Designing a minibinder for a single-stranded DNA-binding protein

The target is the single-stranded DNA-binding protein of Chryseobacterium artocarpi.

Target sequence: MNISGTLTRDAIVSTTPTGKEVVNFSIAVNDHYRDKDGNRVERTTFIDCAYWVTAKAAEWLVKGLYVQVFGDLSVRAWLDKDGKARAGINFHTWAIDPVGRFGKKEAQTVQASTAQTSKEPVTVGDDDNLPF

Starting binder: SEERLKEIIREAVREVVENYDVDEPDDLIFEVSDYLAEKYPEDFPGMSANIIASYLQYDPDVYDFIKDVLYELKQ

Co-folded model of the target and the binder:
């Protein structure tokens, strides 16, 4: 199964009691409907996603990123012992694909690894900035 | 630790079985996860009940332990 949405905050890495790491994040899935006056009304569903494959994914899973997540969805509603309604949504994620442009990686900024080539204060003076 | 994890899971499964009529491991995952998130948040830092449920349902060692405890409590 796959769903698409926008990260609501930076992903965090959590650790289980046995030392396993999970990248946990939430995505906002947007939809809309029209009210009785014909106005477009937006609605948003929030889904907590758990990604167990590698903690490195948290380096680029930042607030505002639009992603497609692939995994298993489980949903359950129940009444607790006090008769109060409860619900849970479990998205077990095996794959994450940033749906978007190559330029979003710079907005992600997590990958400083590609950027650090121009360290020398330049020999400037000579520039390709020719004003014409 | 693994021993700490088994201890708190056994407690959670017992509590769920005492308060719900549950016969299948899949039917108690969210109730157990909800219990753990509320009572033992320090053992699952930064994990909501939904994330804990992913752990309990899809980690085979943990799921098998939950199943064993459930069947032990039922007979």
């Amino acid at each position: 199964m796959n769903i698409s949405g926008t990260l609501t905050r930076d992903a965090i890495v959590s650790t289980t009691p046995t030392g396993k790491e999970v990248v946990n994040f939430s995505i906002a899935v947007n939809d809309h409907y029209r009210d009785k006056d014909g106005n477009r009304v937006e609605r948003t569903t929030f889904i907590d996603c758990a990604y167990w494959v590698t903690a490195k994914a948290a380096e680029w899973l930042v607030k505002g990123l639009y992603v497609q997540v692939f995994g298993d969805l489980s949903v359950r509603a129940w009444l607790d012992k006090d008769g109060k309604a409860r619900a849970g949504i479990n998205f077990h994620t095996w794959a994450i694909d940033p749906v978007g442009r190559f330029g979003k990686k710079e907005a992600q900024t997590v990958q400083a690894s590609t950027a650090q080539t121009s360290k020398e204060p330049v020999t400037v003076g000579d520039d390709d900035n020719l004003p014409f | 630790s693994e021993e700490r994890l088994k201890e708190i899971i056994r407690e959670a499964v017992r509590e769920v079985v005492e308060n719900y009529d549950v016969d299948e491991p899949d039917d108690l995952i969210f109730e157990v996860s909800d219990y753990l998130a509320e009572k033992y948040p320090e053992d699952f830092p930064g994990m909501s009940a939904n994330i804990i449920a992913s752990y309990l349902q899809y980690d085979p060692d943990v799921y098998d332990f939950i199943k064993d405890v459930l069947y032990e409590l039922k007979q």

Every structure and outcome here is a computed prediction, and no affinity has been measured.

Problem: What does M47A/Y58N do to the starting binder?

Solution: Predicted affinity falls sharply, and the start remains the parent. Binder M47, in a loop, rests on target S14 and V22, while Y58 in helix 3 lies against target D72 and H92. Both replacements are smaller and probably give up useful packing, but the new complex is too uncertain to read.

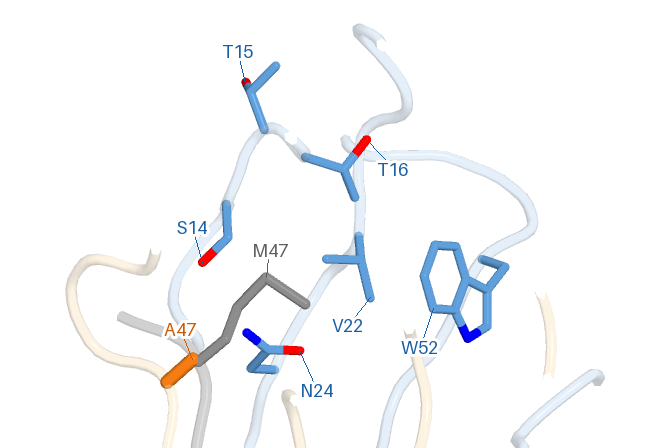
M47A near target S14 and V22, with the old side chain in gray, the new one in orange and target residues in blue. The close-ups each come from a single predicted structure, whose polar contacts are dashed; the description keeps to bonds found in a majority of the models.

Problem: How does the binder fare with F30Y/S54D, in helices 2 and 3?

Solution: Predicted affinity rises, making this the parent. Y30 keeps a ring against target R76, W78 and G88, and adds hydrogen bonds to target N90 and the S74 backbone. D54 retains serine's bonds to target W52 and H92 and also reaches N90. Both swaps seem to suit the polar groups on these target strands, though their effects cannot be separated.

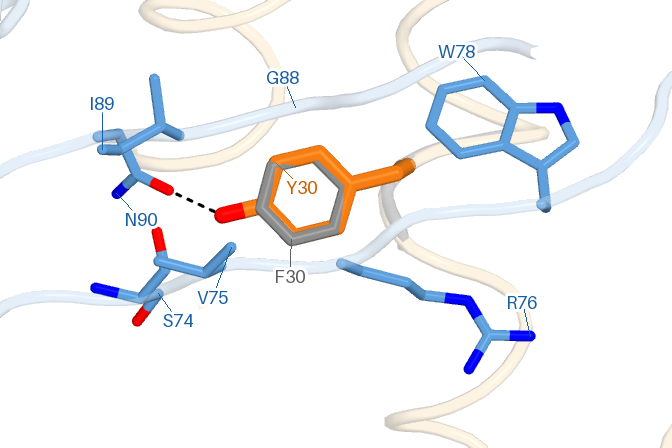
F30Y beside target S74, R76, W78 and N90.

Problem: What follows from Y20W/D27Y/E31K?

Solution: The design is set aside, as predicted affinity drops. Binder D27 and E31 in helix 2 both form salt bridges with target R76, which neither tyrosine nor lysine can replace. W20 also lacks the hold that loop residue Y20 has on target W78, D80 and K81.

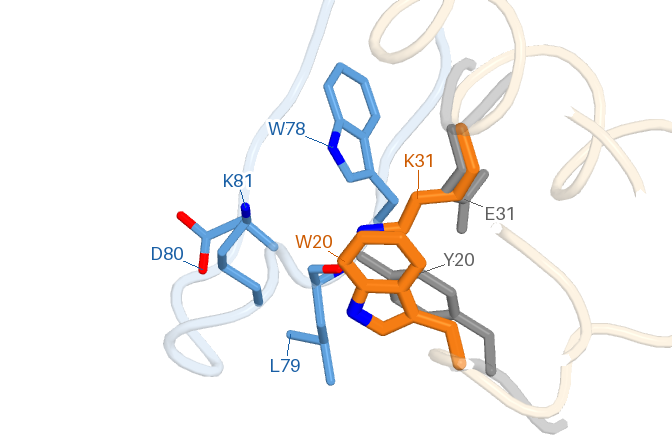
Y20W and E31K near target W78, L79 and K81, with the old binder overlaid on the new pose.

Problem: Where does D27E/Y30R/Y55F take the parent?

Solution: Predicted affinity plunges, so the parent stays. R30 only grazes target R76, giving up tyrosine's packing and hydrogen bonds, plausibly because two positive charges make poor neighbors. E27 loses the salt bridge to that arginine. In helix 3, F55 still meets target T16 and W52.

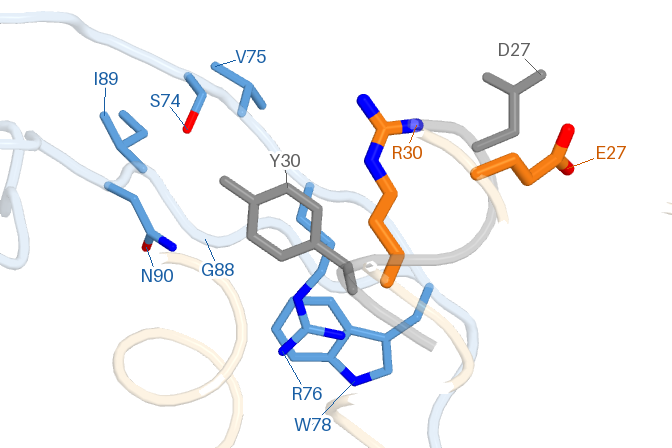
Y30R and D27E near target R76, W78 and N90.

Problem: What happens with N19G/E31A/M47F?

Solution: Predicted affinity falls, and the swaps are dropped. G19 in helix 1 loses touch with target K81, and A31 keeps contact with target W78 but cannot pair with R76. F47 spreads onto target T15 and T16, yet a wider footprint there does not rescue the combination.

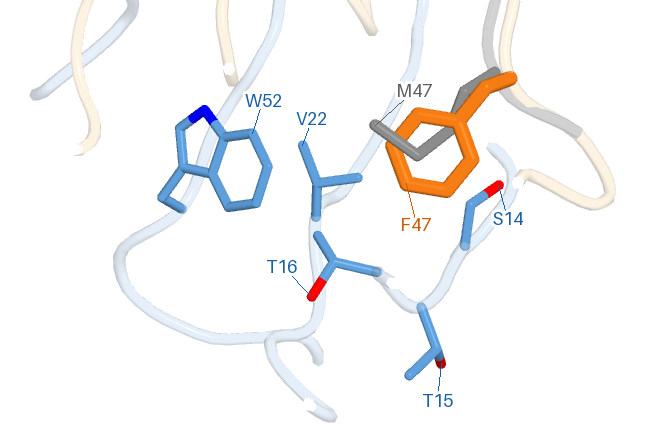
M47F beside target S14, T15, T16 and V22.

Problem: What is the effect of Y30Q/D54V?

Solution: A steep fall in predicted affinity leaves the parent in place. No reliable docking emerges, so the explanation is tentative. Glutamine lacks the ring that Y30 lays on target R76 and W78, and valine's side chain cannot hydrogen-bond to target W52, N90 or H92.

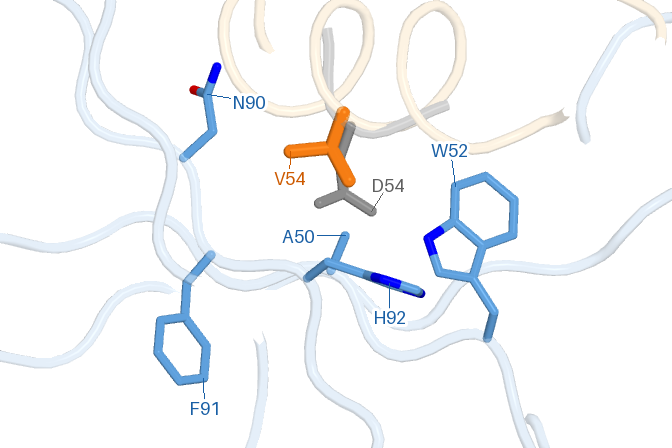
D54V near target W52, N90 and H92.

Problem: How does D27E/E31I/D34E, all in helix 2, compare?

Solution: This design becomes the parent, with a rise in predicted affinity. The longer E27 and E34 keep their salt bridges to target R76 and R86 while adding packing on R76 and W78, respectively. I31 gives up a salt bridge but offers target W78 a nonpolar surface. Covering the tryptophan while still pairing both arginines may explain the gain.

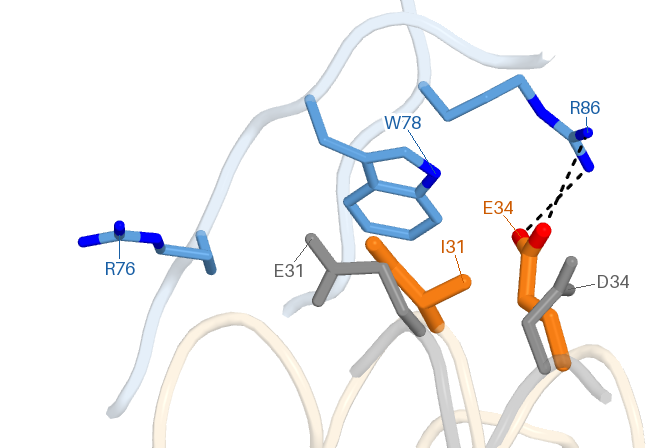
D34E and E31I with target R76, W78 and R86.

Problem: What comes of Y30S/F44L/Y58A?

Solution: Predicted affinity declines, and the parent is kept. S30 still meets target R76 but loses S74, W78, G88 and N90, and binder E34 switches from target R86 to R76. A58 scarcely reaches target H92, while loop residue L44 stays on target P17. The smaller side chains probably leave too much surface uncovered.

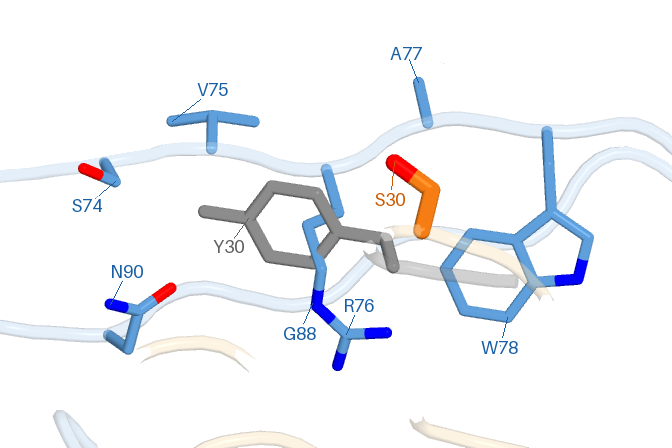
Y30S near target S74, R76, W78 and N90.

Problem: How does the parent respond to D43L/M47H/D54F?

Solution: Predicted affinity falls a long way, so nothing carries forward. The binder's placement is unreliable. Loop residue D43 hardly touches the target in the parent, so likelier causes are losing D54's hydrogen bonds to target W52, N90 and H92, or altering M47's fit against target S14 and V22.

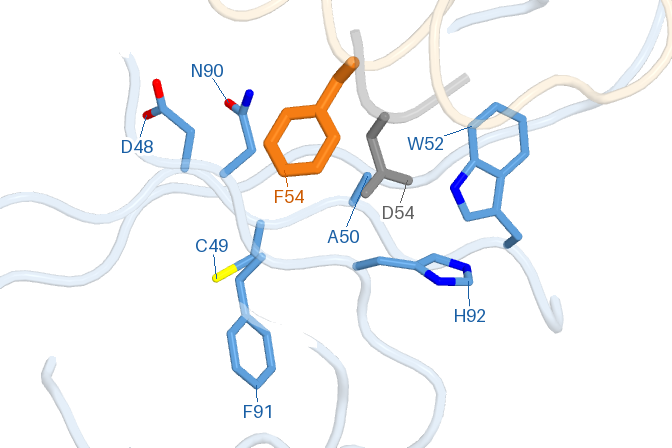
D54F near target A50, W52, N90 and H92.

Problem: What does N19D/G46L/D59P bring?

Solution: It brings a large drop in predicted affinity and is discarded. D19 gains a salt bridge with target K81, and loop residue L46 packs on target I12 and bonds to S14 through its backbone. P59, however, removes the salt bridge to target K20 and may strain the loop after helix 3. The contacts alone do not explain so large a loss.

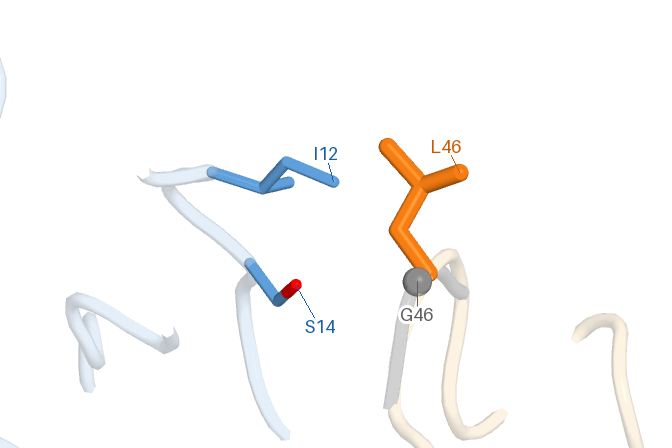
G46L beside target I12 and S14.

Problem: What happens under N19Q/P45Y/Y55L?

Solution: The parent stands, because predicted affinity falls heavily. Q19 still meets target K81, and L55 still meets target T16 and W52. Y45 loses proline's backbone hydrogen bond to target S14, and binder S1 and I51 lose target P17 and V22. The proline may help hold its loop in shape.

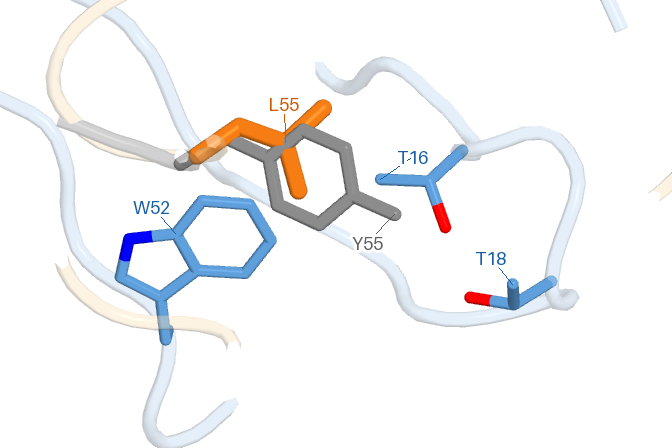
Y55L with target T16, T18 and W52.

Problem: How does S1I/E34R/Y55W turn out?

Solution: Predicted affinity goes down, and the parent is unchanged. W55 reaches further, adding target P17 and T18. But R34 replaces the salt bridge to target R86 with a nearby like charge, and I1 loses the N-terminal backbone bond to target P17. These costs may mask any benefit from the larger ring.

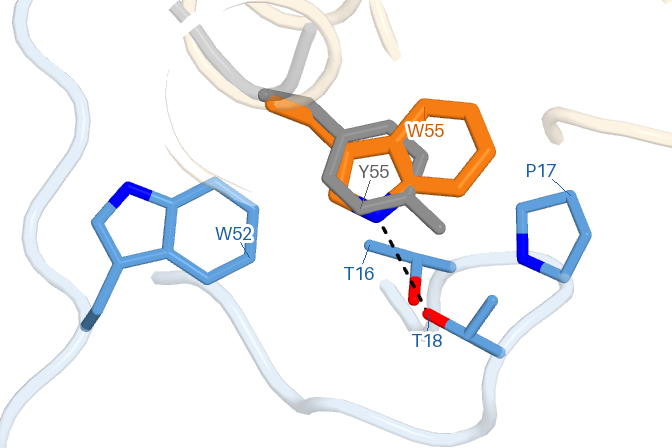
Y55W beside target T16, P17, T18 and W52.

Problem: What results from E34D/D54A?

Solution: Predicted affinity tumbles, and neither swap is kept. D34 still pairs with target R86 but leaves W78. A54 merely touches target N90, with no hydrogen bonds to it, W52 or H92. Since an earlier parent did well with D34, the alanine is the stronger suspect.

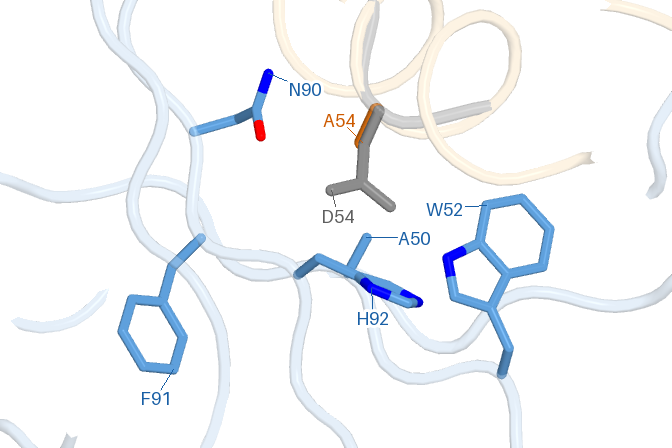
D54A near target W52, N90 and H92.

Problem: Where does D26S/F44Y/Y55M leave the binder?

Solution: Predicted affinity is far lower, so the parent holds. The contacts offer little explanation: S26 in helix 2 brushes target R76, Y44 lies on target P17, and M55 meets target T16 and W52, much like their predecessors. Losing an acid near R76 or a ring near W52 could matter.

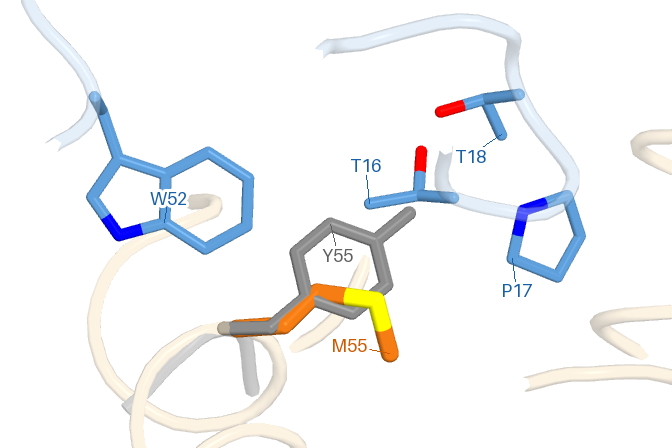
Y55M with target T16, P17, T18 and W52.

Problem: What does E24D/L28A/G46D do?

Solution: Predicted affinity climbs, and this design takes over as parent. Binder D24, in the loop before helix 2, gains a salt bridge to target R76, as does nearby D26. D46 packs on target I12, and its backbone bonds to target S14 and N24, all of which glycine only skims. A28 has no lasting target contact, so any effect is presumably indirect.

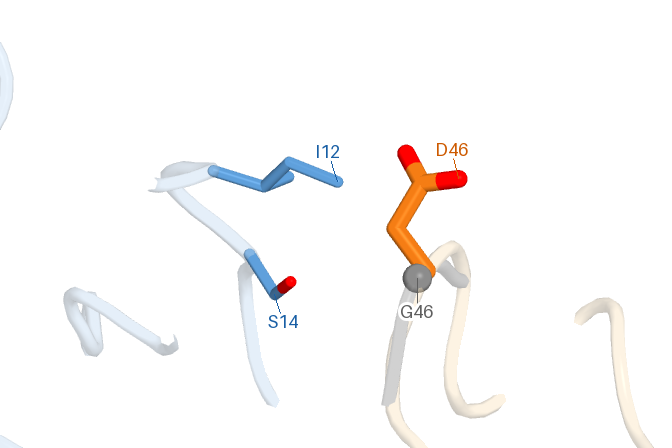
G46D beside target I12 and S14.

Problem: What is the result of Y20A/D26E/E34L?

Solution: Predicted affinity drops steeply, and the swaps are rejected. A20 abandons target W78, D80 and K81. L34 still touches target W78 but cannot pair with R86, and both E26 and D24 lose their salt bridges to target R76. Binder E15 and N19 also let go of target K81, suggesting that this whole edge loosens.

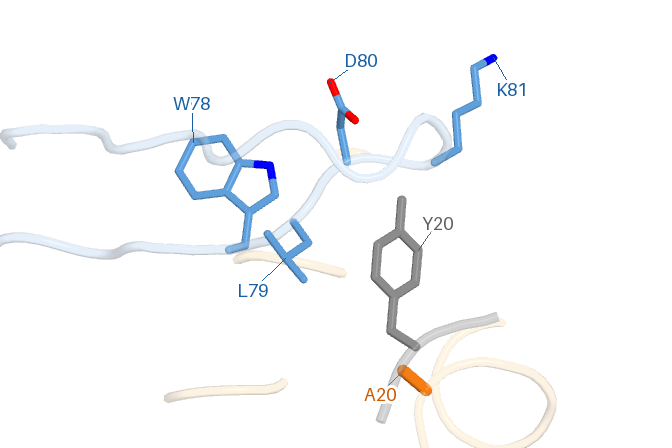
Y20A near target W78, D80 and K81.

The best design combines F30Y/S54D, D27E/E31I/D34E and E24D/L28A/G46D. Its predicted affinity is far above the start's, and its interface is modelled with confidence.

Final binder: SEERLKEIIREAVREVVENYDVDDPDEAIYIVSEYLAEKYPEDFPDMSANIIADYLQYDPDVYDFIKDVLYELKQ

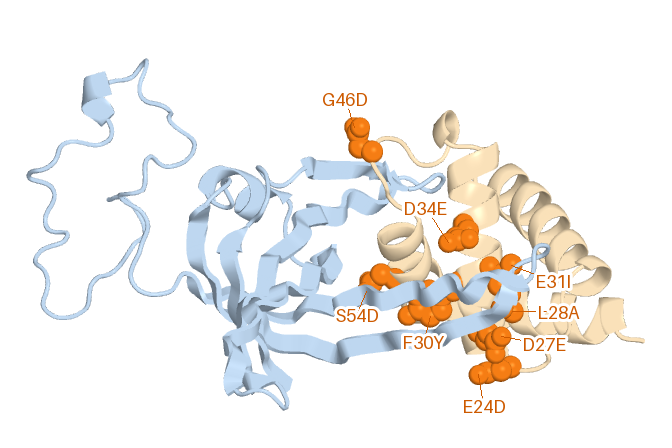
The final complex, with the target in pale blue, the binder in pale orange and side chains that differ from the start as orange spheres.

Because swaps always come in groups, the preferences at single positions are inferences. The predictions favor two anchors on the binder: a tyrosine at 30, which packs on target R76 and W78 while hydrogen-bonding to S74 and N90, and an aspartate at 54, which bonds to target W52, N90 and H92. They also favor aspartates at 24 and 26 for target R76, glutamate at 34 for target R86, and binder Y20, E27 and I31 around target W78.

Elsewhere, the favored design sets binder P45, D46 and M47 along target S14, keeps tyrosines at 55 and 58 against target W52 and H92, and pairs binder E15 and D59 with target K81 and K20. The predictions argue against positive charges facing the target's arginines, a nonpolar side chain at binder position 54, and giving up the rings at 20, 30, 55 or 58.